Q: The target is an archaeal Activator of Hsp90 ATPase homologue 1/2-like C-terminal domain-containing protein, possibly just one domain of it, and the binder is an antibody Fv.

Target: MSKTFAIEQSYYFKSAPEKVFNALTEPKSLERWFLSKAKLVPKKGGSFSFDWIGGYHMTGNVKRFEPNKTVSFSWTDKLESGKVAKTLASFEVSGKGKGTLLRLHHTGFKDPEHFAECSSRWGYYLTNMKSVLDHRTDLRSKYDW

Starting design: VH: DVQLQESGPSLVKPSQTLSLTCSVTGDFFILFRWSWIRKFPGNRLEYMGYVKSSGSAYYNPSLKSRISITRDTSKNQYYLDLNSVTTEDTATYYCANVYAVYWGQGTLVTVSA VL: DIVLTQSPATLSVTPGNSVSLSCRASQSISNDLHWYQQKSHESPRLLIKFASILQSGIPSRFSGSGSGTDFTLSINSVETEDFGMYFCQQDNNAHRTFGGGTKLEIK

Predicted starting complex, target first:
């Protein structure tokens, strides 16, 4: 078996677990922090179609769905070689104090550069999710590094 | 929104280096891969290459070792250097993100003696 | 290189009529084919990505179809603002290439 890399990230939100989970699974909410256009059938096996600002596009299926607890997405990227990388992006939501702990577990990376780039992008977007949900500020429109 | 603007000389002599700058405003410069595309007289488009936020670059094989695309994230700029130009390099040069959704207005560069 | 061959080179059409523009790839590129419009004195504008996905703000009279090697851009009921150059572009791998273009003109 070849070795793979896993992205592990955690974020605290002041928002309640249901609100955090809805931000991962509702097209209008995804468009506020992550995507420019989203289509998503929120159930195990449901399809999705994601478009990012800048023109990146991805389709896939929901692999796990537990309302207000867990959602997992098949994650398909085309590498510079033309090869398709298939990974699994999993989110777990739980209450913590008055707010919510979000855990990202994104597994199956075989290419170190792909892993590093994706990890950095999750850092940006999940920080933006926190900014939108807790502070009503969309960082994607800001010129701030 | 993302805005791109090319700047640089409009006239370059054969055998010299063509150097252009793209200034990026709006969204995070480092979230996108940034490219150079040129349009020759006669409306032929050529994808020249792109640079990543890491500094790594892809180059069109036809331009081989005479092309360099670099970036300066502190200035939100990236650059094209094309060495040893000939009259065949006369074109309108565009900066664009790698998925070519955002384009600059283009700048005509003429290579002539 | 993956060569994209566009045909016809020039297409004359009376406004109100429909047209189809062809792009053929020298090898299979799955659906990694994108269509651009470029009007005089403007930068290219993305119309359709991944063969068939119409971009936001592009009129519904534009549509795309095809996969593998044969692709078509269709314009239903051409309007005077539609004339200009049309390019296909592929990104099946990092070595992106454009087709030679089709000029759409009013006649």
């Amino acid at each position: 078996m070849s070795k793979t890399f896993a992205i592990e990230q955690s974020y605290y939100f002041k928002s309640a677990p249901e609100k955090v989970f809805n931000a991962l699974t509702e097209p209008k909410s995804l468009e506020r922090w992550f995507l420019s256009k989203a289509k998503l059938v929120p159930k195990k096996g449901g399809s999705f179609s994601f478009d990012w600002i800048g023109g990146y596009h991805m389709t896939g299926n929901v692999k796990r769905f537990e309302p207000n607890k867990t959602v997992s997405f098949s994650w398909t990227d085309k590498l510079e070689s033309g090869k398709v990388a298939k990974t699994l992006a999993s989110f777990e939501v739980s209450g913590k104090g008055k707010g919510t702990l979000l855990r990202l577990h994104h597994t199956g990376f075989k290419d170190p550069e792909h892993f590093a780039e994706c990890s950095s992008r999750w850092g940006y977007y999940l920080t933006n999710m926190k900014s939108v949900l807790d502070h009503r500020t969309d960082l994607r429109s800001k010129y701030d590094w | 929104d993302v805005q791109l603007q090319e700047s640089g000389p409009s006239l370059v002599k054969p055998s010299q280096t063509l150097s252009l700058t793209c200034s990026v405003t709006g969204d995070f410069f480092i979230l996108f891969r940034w490219s150079w595309i040129r349009k020759f007289p006669g409306n032929r488009l050529e994808y020249m290459g792109y640079v990543k936020s890491s500094g790594s670059a892809y180059y069109n094989p036809s331009l081989k070792s005479r092309i360099s695309i670099t970036r300066d994230t502190s200035k939100n700029q990236y650059y094209l250097d094309l060495n040893s130009v000939t009259t065949e390099d006369t074109a309108t040069y565009y900066c664009a993100n790698v998925y070519a959704v955002y384009w600059g207005q283009g700048t005509l560069v003429t290579v002539s003696a | 290189d993956i060569v994209l061959t566009q045909s016809p080179a020039t297409l004359s059409v009376t406004p109100g009529n429909s047209v189809s523009l062809s792009c053929r790839a020298s090898q299979s590129i799955s659906n990694d084919l994108h269509w651009y419009q470029q009007k005089s004195h403007e930068s290219p504008r993305l119309l359709i990505k991944f063969a068939s996905i119409l971009q936001s703000g592009i009129p519904s009279r534009f549509s795309g179809s095809g996969s593998g090697t044969d692709f078509t851009l269709s314009i239903n009921s051409v309007e005077t603002e539609d004339f200009g150059m049309y390019f296909c572009q592929q990104d099946n791998n990092a070595h992106r290439t454009f087709g030679g273009g089709t000029k759409l003109e009013i006649k």

How does the design sit?

A: All structures and outcomes here are computed predictions, with no laboratory measurement behind them. Numbering runs sequentially along each chain; H: and L: mark the antibody's heavy and light chains, and unprefixed residues belong to the target.

H:Arg33 and H:Lys52 form salt bridges with an acidic patch made of Glu80, in a loop, and the helical Glu113 and Glu117. H:Leu31 rests against Tyr124, while H:Phe32 and CDR-H3 cover the stretch from Ile53 to Tyr56. The light chain pairs charges with Asp51 and Lys78 and also touches His57 and Glu80. This design is the initial parent sequence.

Q: Would you expect H:I30F + H:Y102Q to loosen its hold on the target?

A: Yes, the predicted hold loosens. In CDR-H1, H:Phe30 reaches Asp144 and Trp145, where isoleucine had no steady partner. In CDR-H3, however, glutamine gives up the tyrosine's contact with Gly54, and H:Lys52 loses its bridge to Glu117. These losses may outweigh the gain, though neither replacement can be blamed separately.

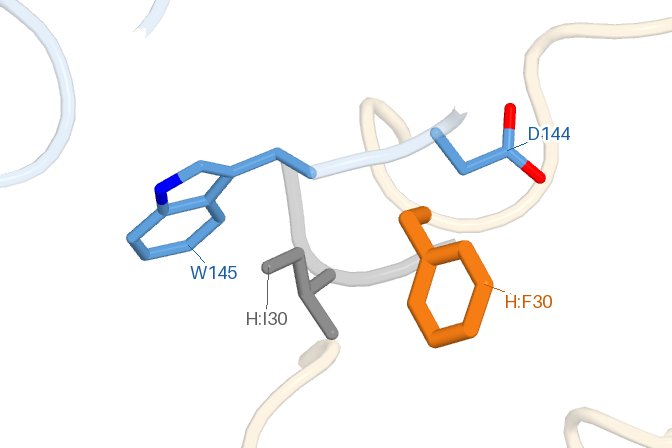
H:I30F beside Asp144 and Trp145, with the old side chain gray, the new one orange and target residues blue. Only one of the repeated predictions is pictured each time, with dashes for its possible hydrogen bonds; a bond that most other predictions lack is treated as absent in the text.

Q: Is the effect of H:F28L on affinity positive, negative, or null?

A: Positive, by prediction. The CDR-H1 phenylalanine only grazes Asp144, whereas leucine nestles against Ile53, Tyr124 and Arg140. The smaller, branched side chain seems to fit this partly hydrophobic surface better, even though the bridge from H:Lys52 to Glu117 is lost. This candidate becomes the parent sequence.

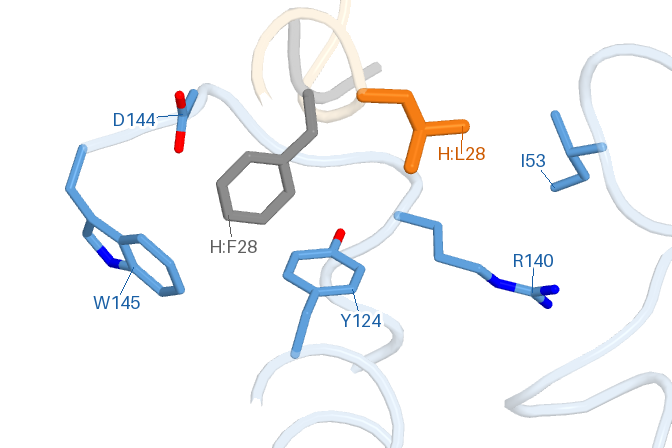
H:F28L with Ile53, Tyr124, Arg140, Asp144 and Trp145.

Q: I claim H:F32L + L:D32K binds better than the parent sequence. Agree or disagree?

A: Disagree; it is predicted to bind far worse. H:Phe32 lies against Ile53 and Gly54, which leucine hardly reaches. In CDR-L1, the salt bridge from L:Asp32 to Lys78 gives way to contact between two lysines. Poorer packing and charge repulsion could both contribute.

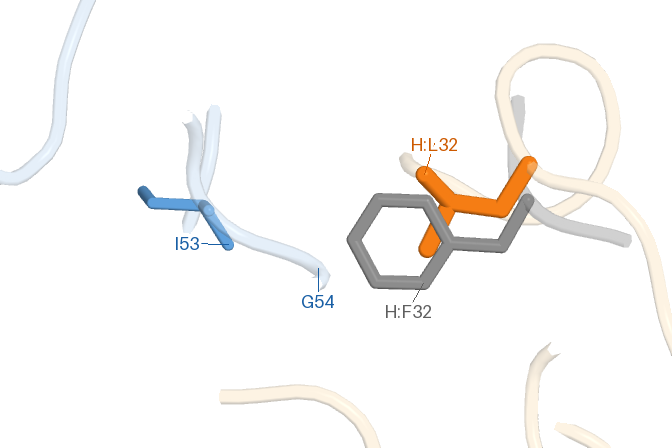
H:F32L with Ile53 and Gly54.

Q: Should L:A94G weaken the grip?

A: Yes, the modelled grip weakens. L:Ala94 in CDR-L3 sits against Glu80 and shares a backbone-to-backbone hydrogen bond with it. Glycine keeps neither, merely brushing Glu80 through Gly82. Removing the methyl group probably lets the loop move too freely, and H:Lys52 regaining Glu117 does not compensate.

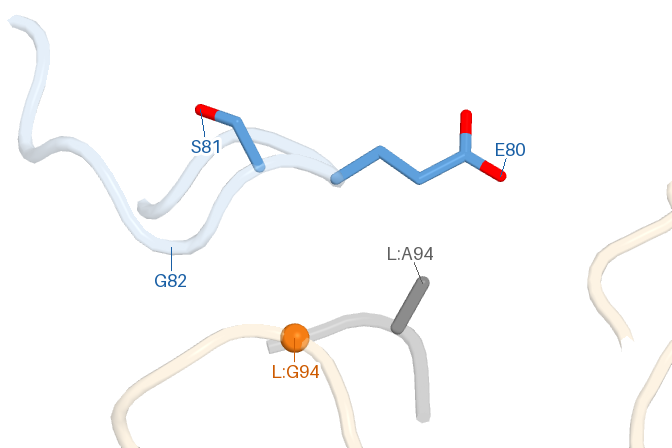
L:A94G with Glu80, Ser81 and Gly82.

Q: Does H:K52I raise affinity, lower it, or leave it alone?

A: It lowers the computed affinity. This CDR-H2 lysine bridges Glu80 and Glu113, while isoleucine retains only an uncharged contact with Glu113. Neighboring H:Ser53 gains hydrogen bonds to Glu117, but these apparently cannot replace a positive charge between two carboxylates.

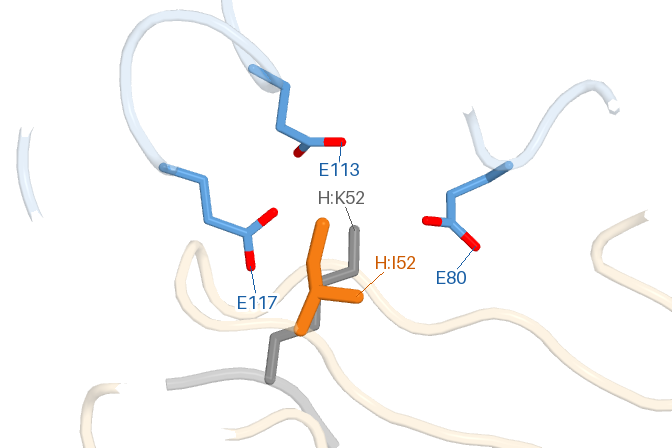
H:K52I with Glu80, Glu113 and Glu117.

Q: Suppose I say L:N93H makes a better binder. Do you agree?

A: No, it is expected to bind worse. The CDR-L3 asparagine only skims Glu80 through Gly82, whereas histidine presses against Ser81 and hydrogen-bonds to its backbone. That looks like a gain, so the contacts do not explain the result.

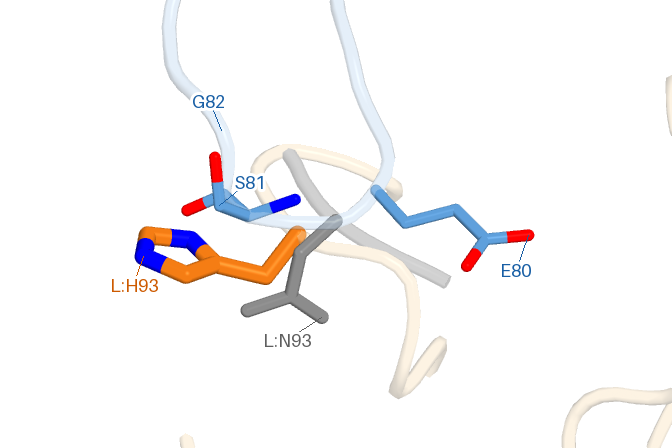
L:N93H with Glu80, Ser81 and Gly82.

Q: Would you expect L:D91L to loosen the hold?

A: No, it tightens the predicted hold. L:Asp91 in CDR-L3 bridges Lys78 in the starting design but scarcely touches it in the current parent sequence. Leucine has no steady target contact, and elsewhere H:Tyr50 gains contact with Glu80 as H:Tyr102 leaves Gly54. The benefit may be indirect, perhaps from removing a poorly paired charge. This replacement is carried forward.

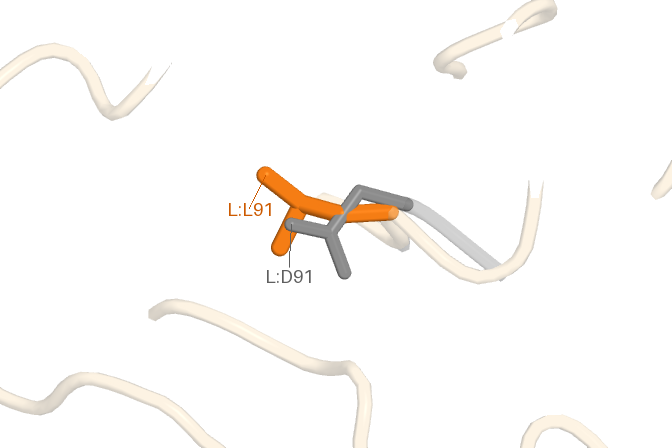
L:D91L, with no target residue close enough to be drawn.

Q: Is the effect of L:D32Y positive, negative, or null?

A: Essentially null for predicted affinity. The salt bridge to Lys78 disappears, but tyrosine lies against that lysine and L:Asn92 gains a hydrogen bond to it. The exchange seems even, suggesting that a negative charge is dispensable here. The parent sequence keeps aspartate.

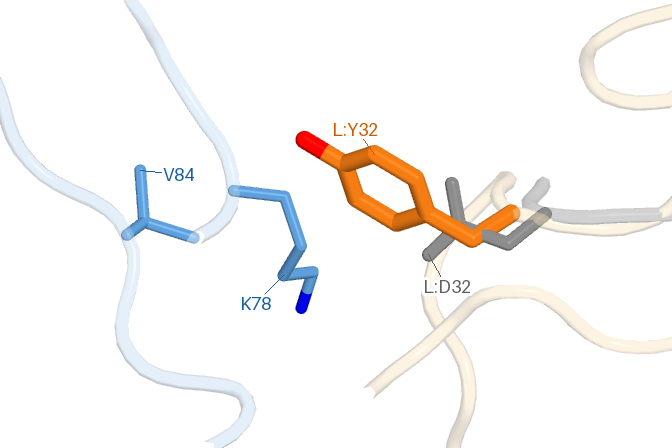
L:D32Y with Lys78 and Val84.

Q: My claim is that H:S53I + H:S54T outbinds the parent sequence. Agree or disagree?

A: Agree, it binds better in the prediction. Of these CDR-H2 serines, H:Ser53 has no steady contact and H:Ser54 just grazes Glu113. Isoleucine leans on Glu117 and Arg121, and its backbone hydrogen-bonds to Glu117. Threonine both touches and hydrogen-bonds to Glu113, which H:Lys52 also meets more closely. Branched side chains plausibly fill space along the helix, although the credit cannot be divided. Both join the parent sequence.

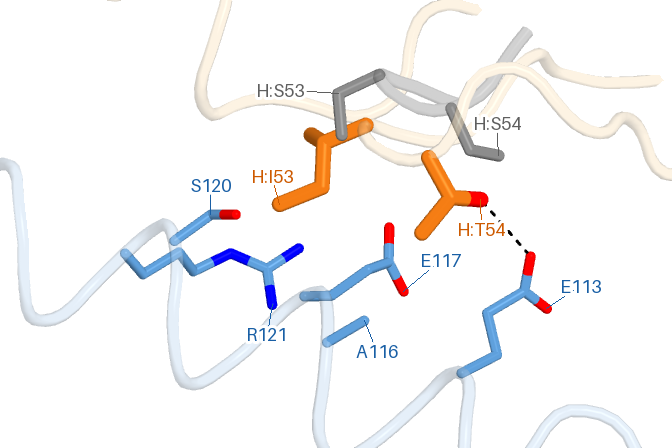
H:S53I + H:S54T with Glu113, Ala116, Glu117, Ser120 and Arg121.

Q: Would L:I53L slacken the grip?

A: No, the modelled grip is about the same. Either side chain at this CDR-L2 position rests on His57, so similar hydrophobic bulk appears sufficient. L:Lys49 loses its contact with Gly55 at no evident cost. Isoleucine stays.

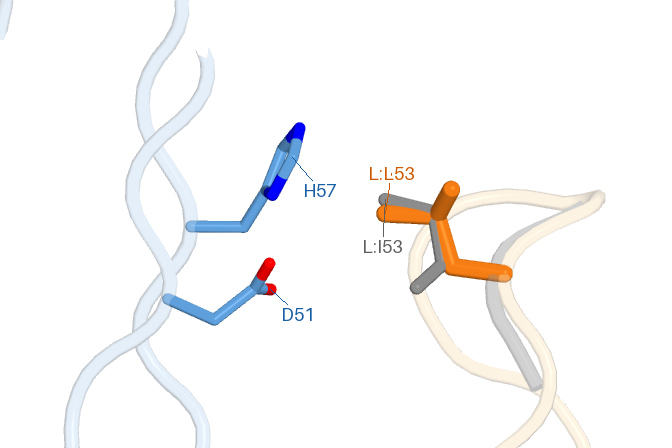
L:I53L with Asp51 and His57.

Q: Which way does H:I53W move affinity, if at all?

A: Predicted affinity falls. Tryptophan touches Glu117 and Ser120 but gives up the Arg121 contact and the backbone hydrogen bond. H:Thr54 also loses its hold on Glu113, and H:Lys52 its close packing there. The large ring probably displaces CDR-H2 from the helix.

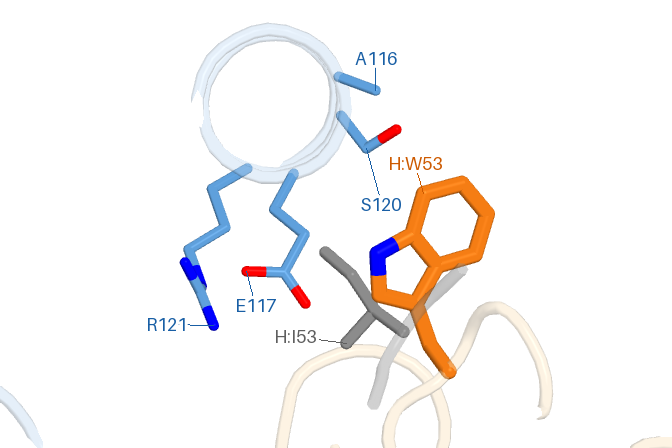
H:I53W with Ala116, Glu117, Ser120 and Arg121.

Q: I propose that H:S56G + H:N97L is a better binder. Agree or disagree?

A: Disagree; the computed binding is much worse. Glycine removes the hydrogen bond from H:Ser56 in CDR-H2 to Glu113. Leucine cannot reproduce the one from H:Asn97 in CDR-H3 to the Gly54 backbone, and hardly touches that residue. H:Leu31 also leaves Tyr125. Either polar side chain, or both, may be important.

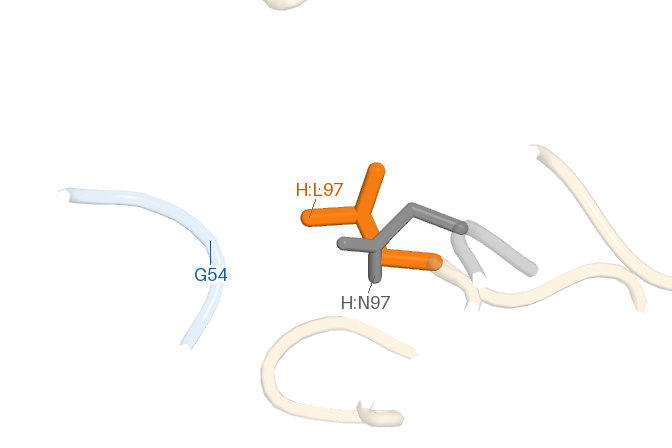
H:N97L with Gly54.

Q: Would you expect H:G26F to loosen the hold?

A: Yes, it is predicted to loosen. Glycine in CDR-H1 brushes Tyr143, and phenylalanine merely brushes Ile53. H:Tyr102 regains Gly54, but H:Leu31 loses Tyr125 and L:Lys49 slips off Gly55. The ring finds no firm seat and may disturb a loop shape that glycine allows.

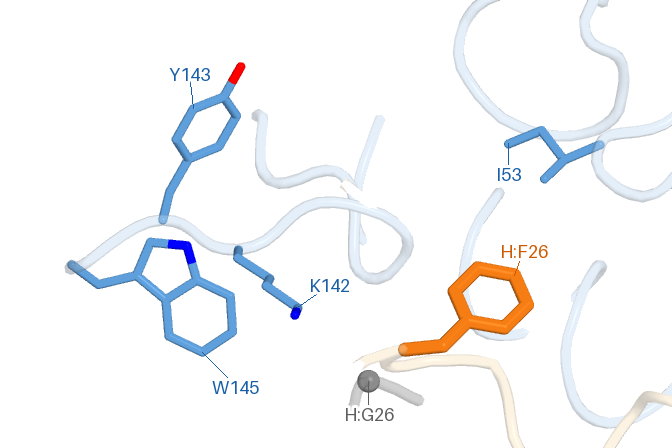
H:G26F with Ile53, Lys142, Tyr143 and Trp145.

Q: Is the effect of H:L31Q + H:Y58H on affinity positive, negative, or null?

A: Strongly negative, as modelled. H:Leu31 fits against Arg121, Tyr124 and Tyr125; glutamine keeps only the backbone hydrogen bond to Arg121. In CDR-H2, histidine loses the tyrosine's faint contact with Glu80. H:Ile53 also loses its hydrogen bond to Glu117, and H:Thr54 its packing against Glu113. Stripping a hydrophobic side chain from the target's tyrosines is the likelier cause, but the pairing leaves that unproven.

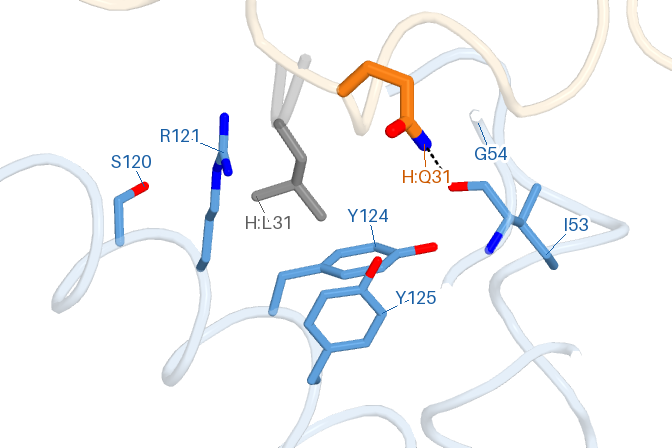
H:L31Q with Ile53, Gly54, Ser120, Arg121, Tyr124 and Tyr125.

Q: Say I claim H:T54S + H:Y99K binds better than the parent sequence. Do you agree?

A: No, it is predicted to bind far worse. In the parent sequence, H:Thr54 holds Glu113 and H:Tyr99 in CDR-H3 covers Gly55 and Tyr56. The candidate has no reliably modelled placement, so its contacts cannot be read. Earlier parent sequences manage with H:Ser54, which casts suspicion on trading the aromatic ring for a flexible, charged lysine.

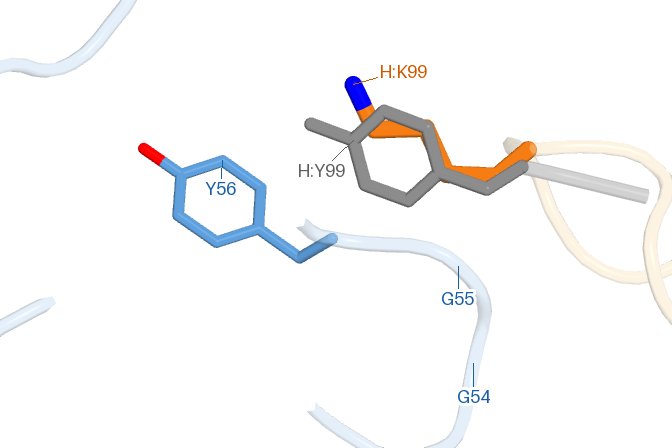
H:Y99K with Gly54, Gly55 and Tyr56.

Q: Should L:N93I weaken the grip?

A: No, the expected grip hardly changes. Isoleucine settles against Ser81, which asparagine only skims, and H:Thr54 gains contact with Glu117. As with histidine here, extra contact with Ser81 brings no benefit. Asparagine stays.

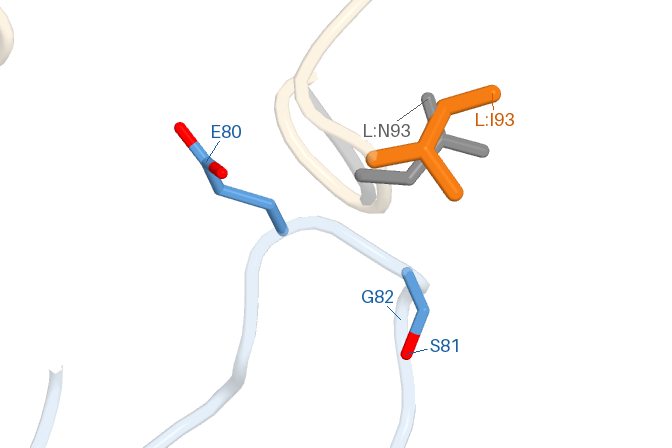
L:N93I with Glu80, Ser81 and Gly82.

Q: Which design comes out best overall?

A: The one carrying H:F28L + H:S53I + H:S54T + L:D91L. It is predicted to bind far better than the starting design, with a confidently modelled interface.

Final design: VH: DVQLQESGPSLVKPSQTLSLTCSVTGDLFILFRWSWIRKFPGNRLEYMGYVKITGSAYYNPSLKSRISITRDTSKNQYYLDLNSVTTEDTATYYCANVYAVYWGQGTLVTVSA VL: DIVLTQSPATLSVTPGNSVSLSCRASQSISNDLHWYQQKSHESPRLLIKFASILQSGIPSRFSGSGSGTDFTLSINSVETEDFGMYFCQQLNNAHRTFGGGTKLEIK

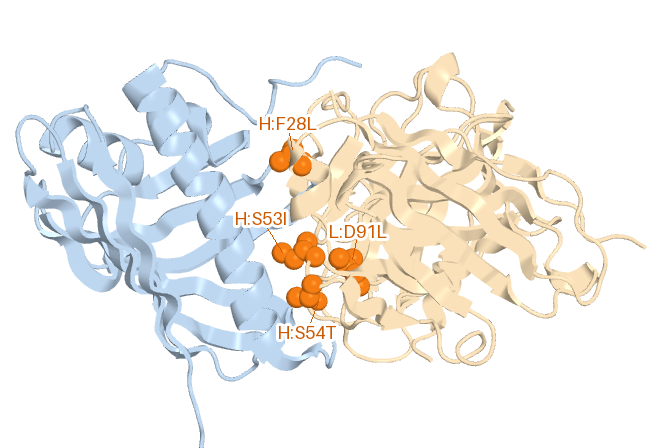
The whole final complex, with the target pale blue, the binder pale orange and side chains that differ from the start as orange spheres.

Q: What does this target want from a binder?

A: The predictions favor compact hydrophobic side chains near Tyr124: H:Leu28 and, on evidence from a paired replacement, H:Leu31. At the acidic patch they favor the positive charge of H:Lys52 between Glu80 and Glu113, with branched H:Ile53 and hydrogen-bonding H:Thr54 along the helix. H:Arg33 bridges Glu117, though it is never varied. L:Ala94 preserves the backbone link to Glu80.

Across Ile53 to Tyr56, the predictions support keeping aromatic H:Phe32 and H:Tyr99 and polar H:Asn97, as well as H:Ser56 at Glu113, although each is changed only in a pair. The light chain allows some choice: leucine is preferred to aspartate at L:91, while tyrosine at L:32, leucine at L:53 and isoleucine at L:93 are tolerated.

They disfavor large rings at H:26 and H:53, histidine at L:93, glycine at L:94, removing the charge at H:52, and possibly a positive charge facing Lys78. An added contact is no guarantee of better predicted binding, especially when it costs established ones.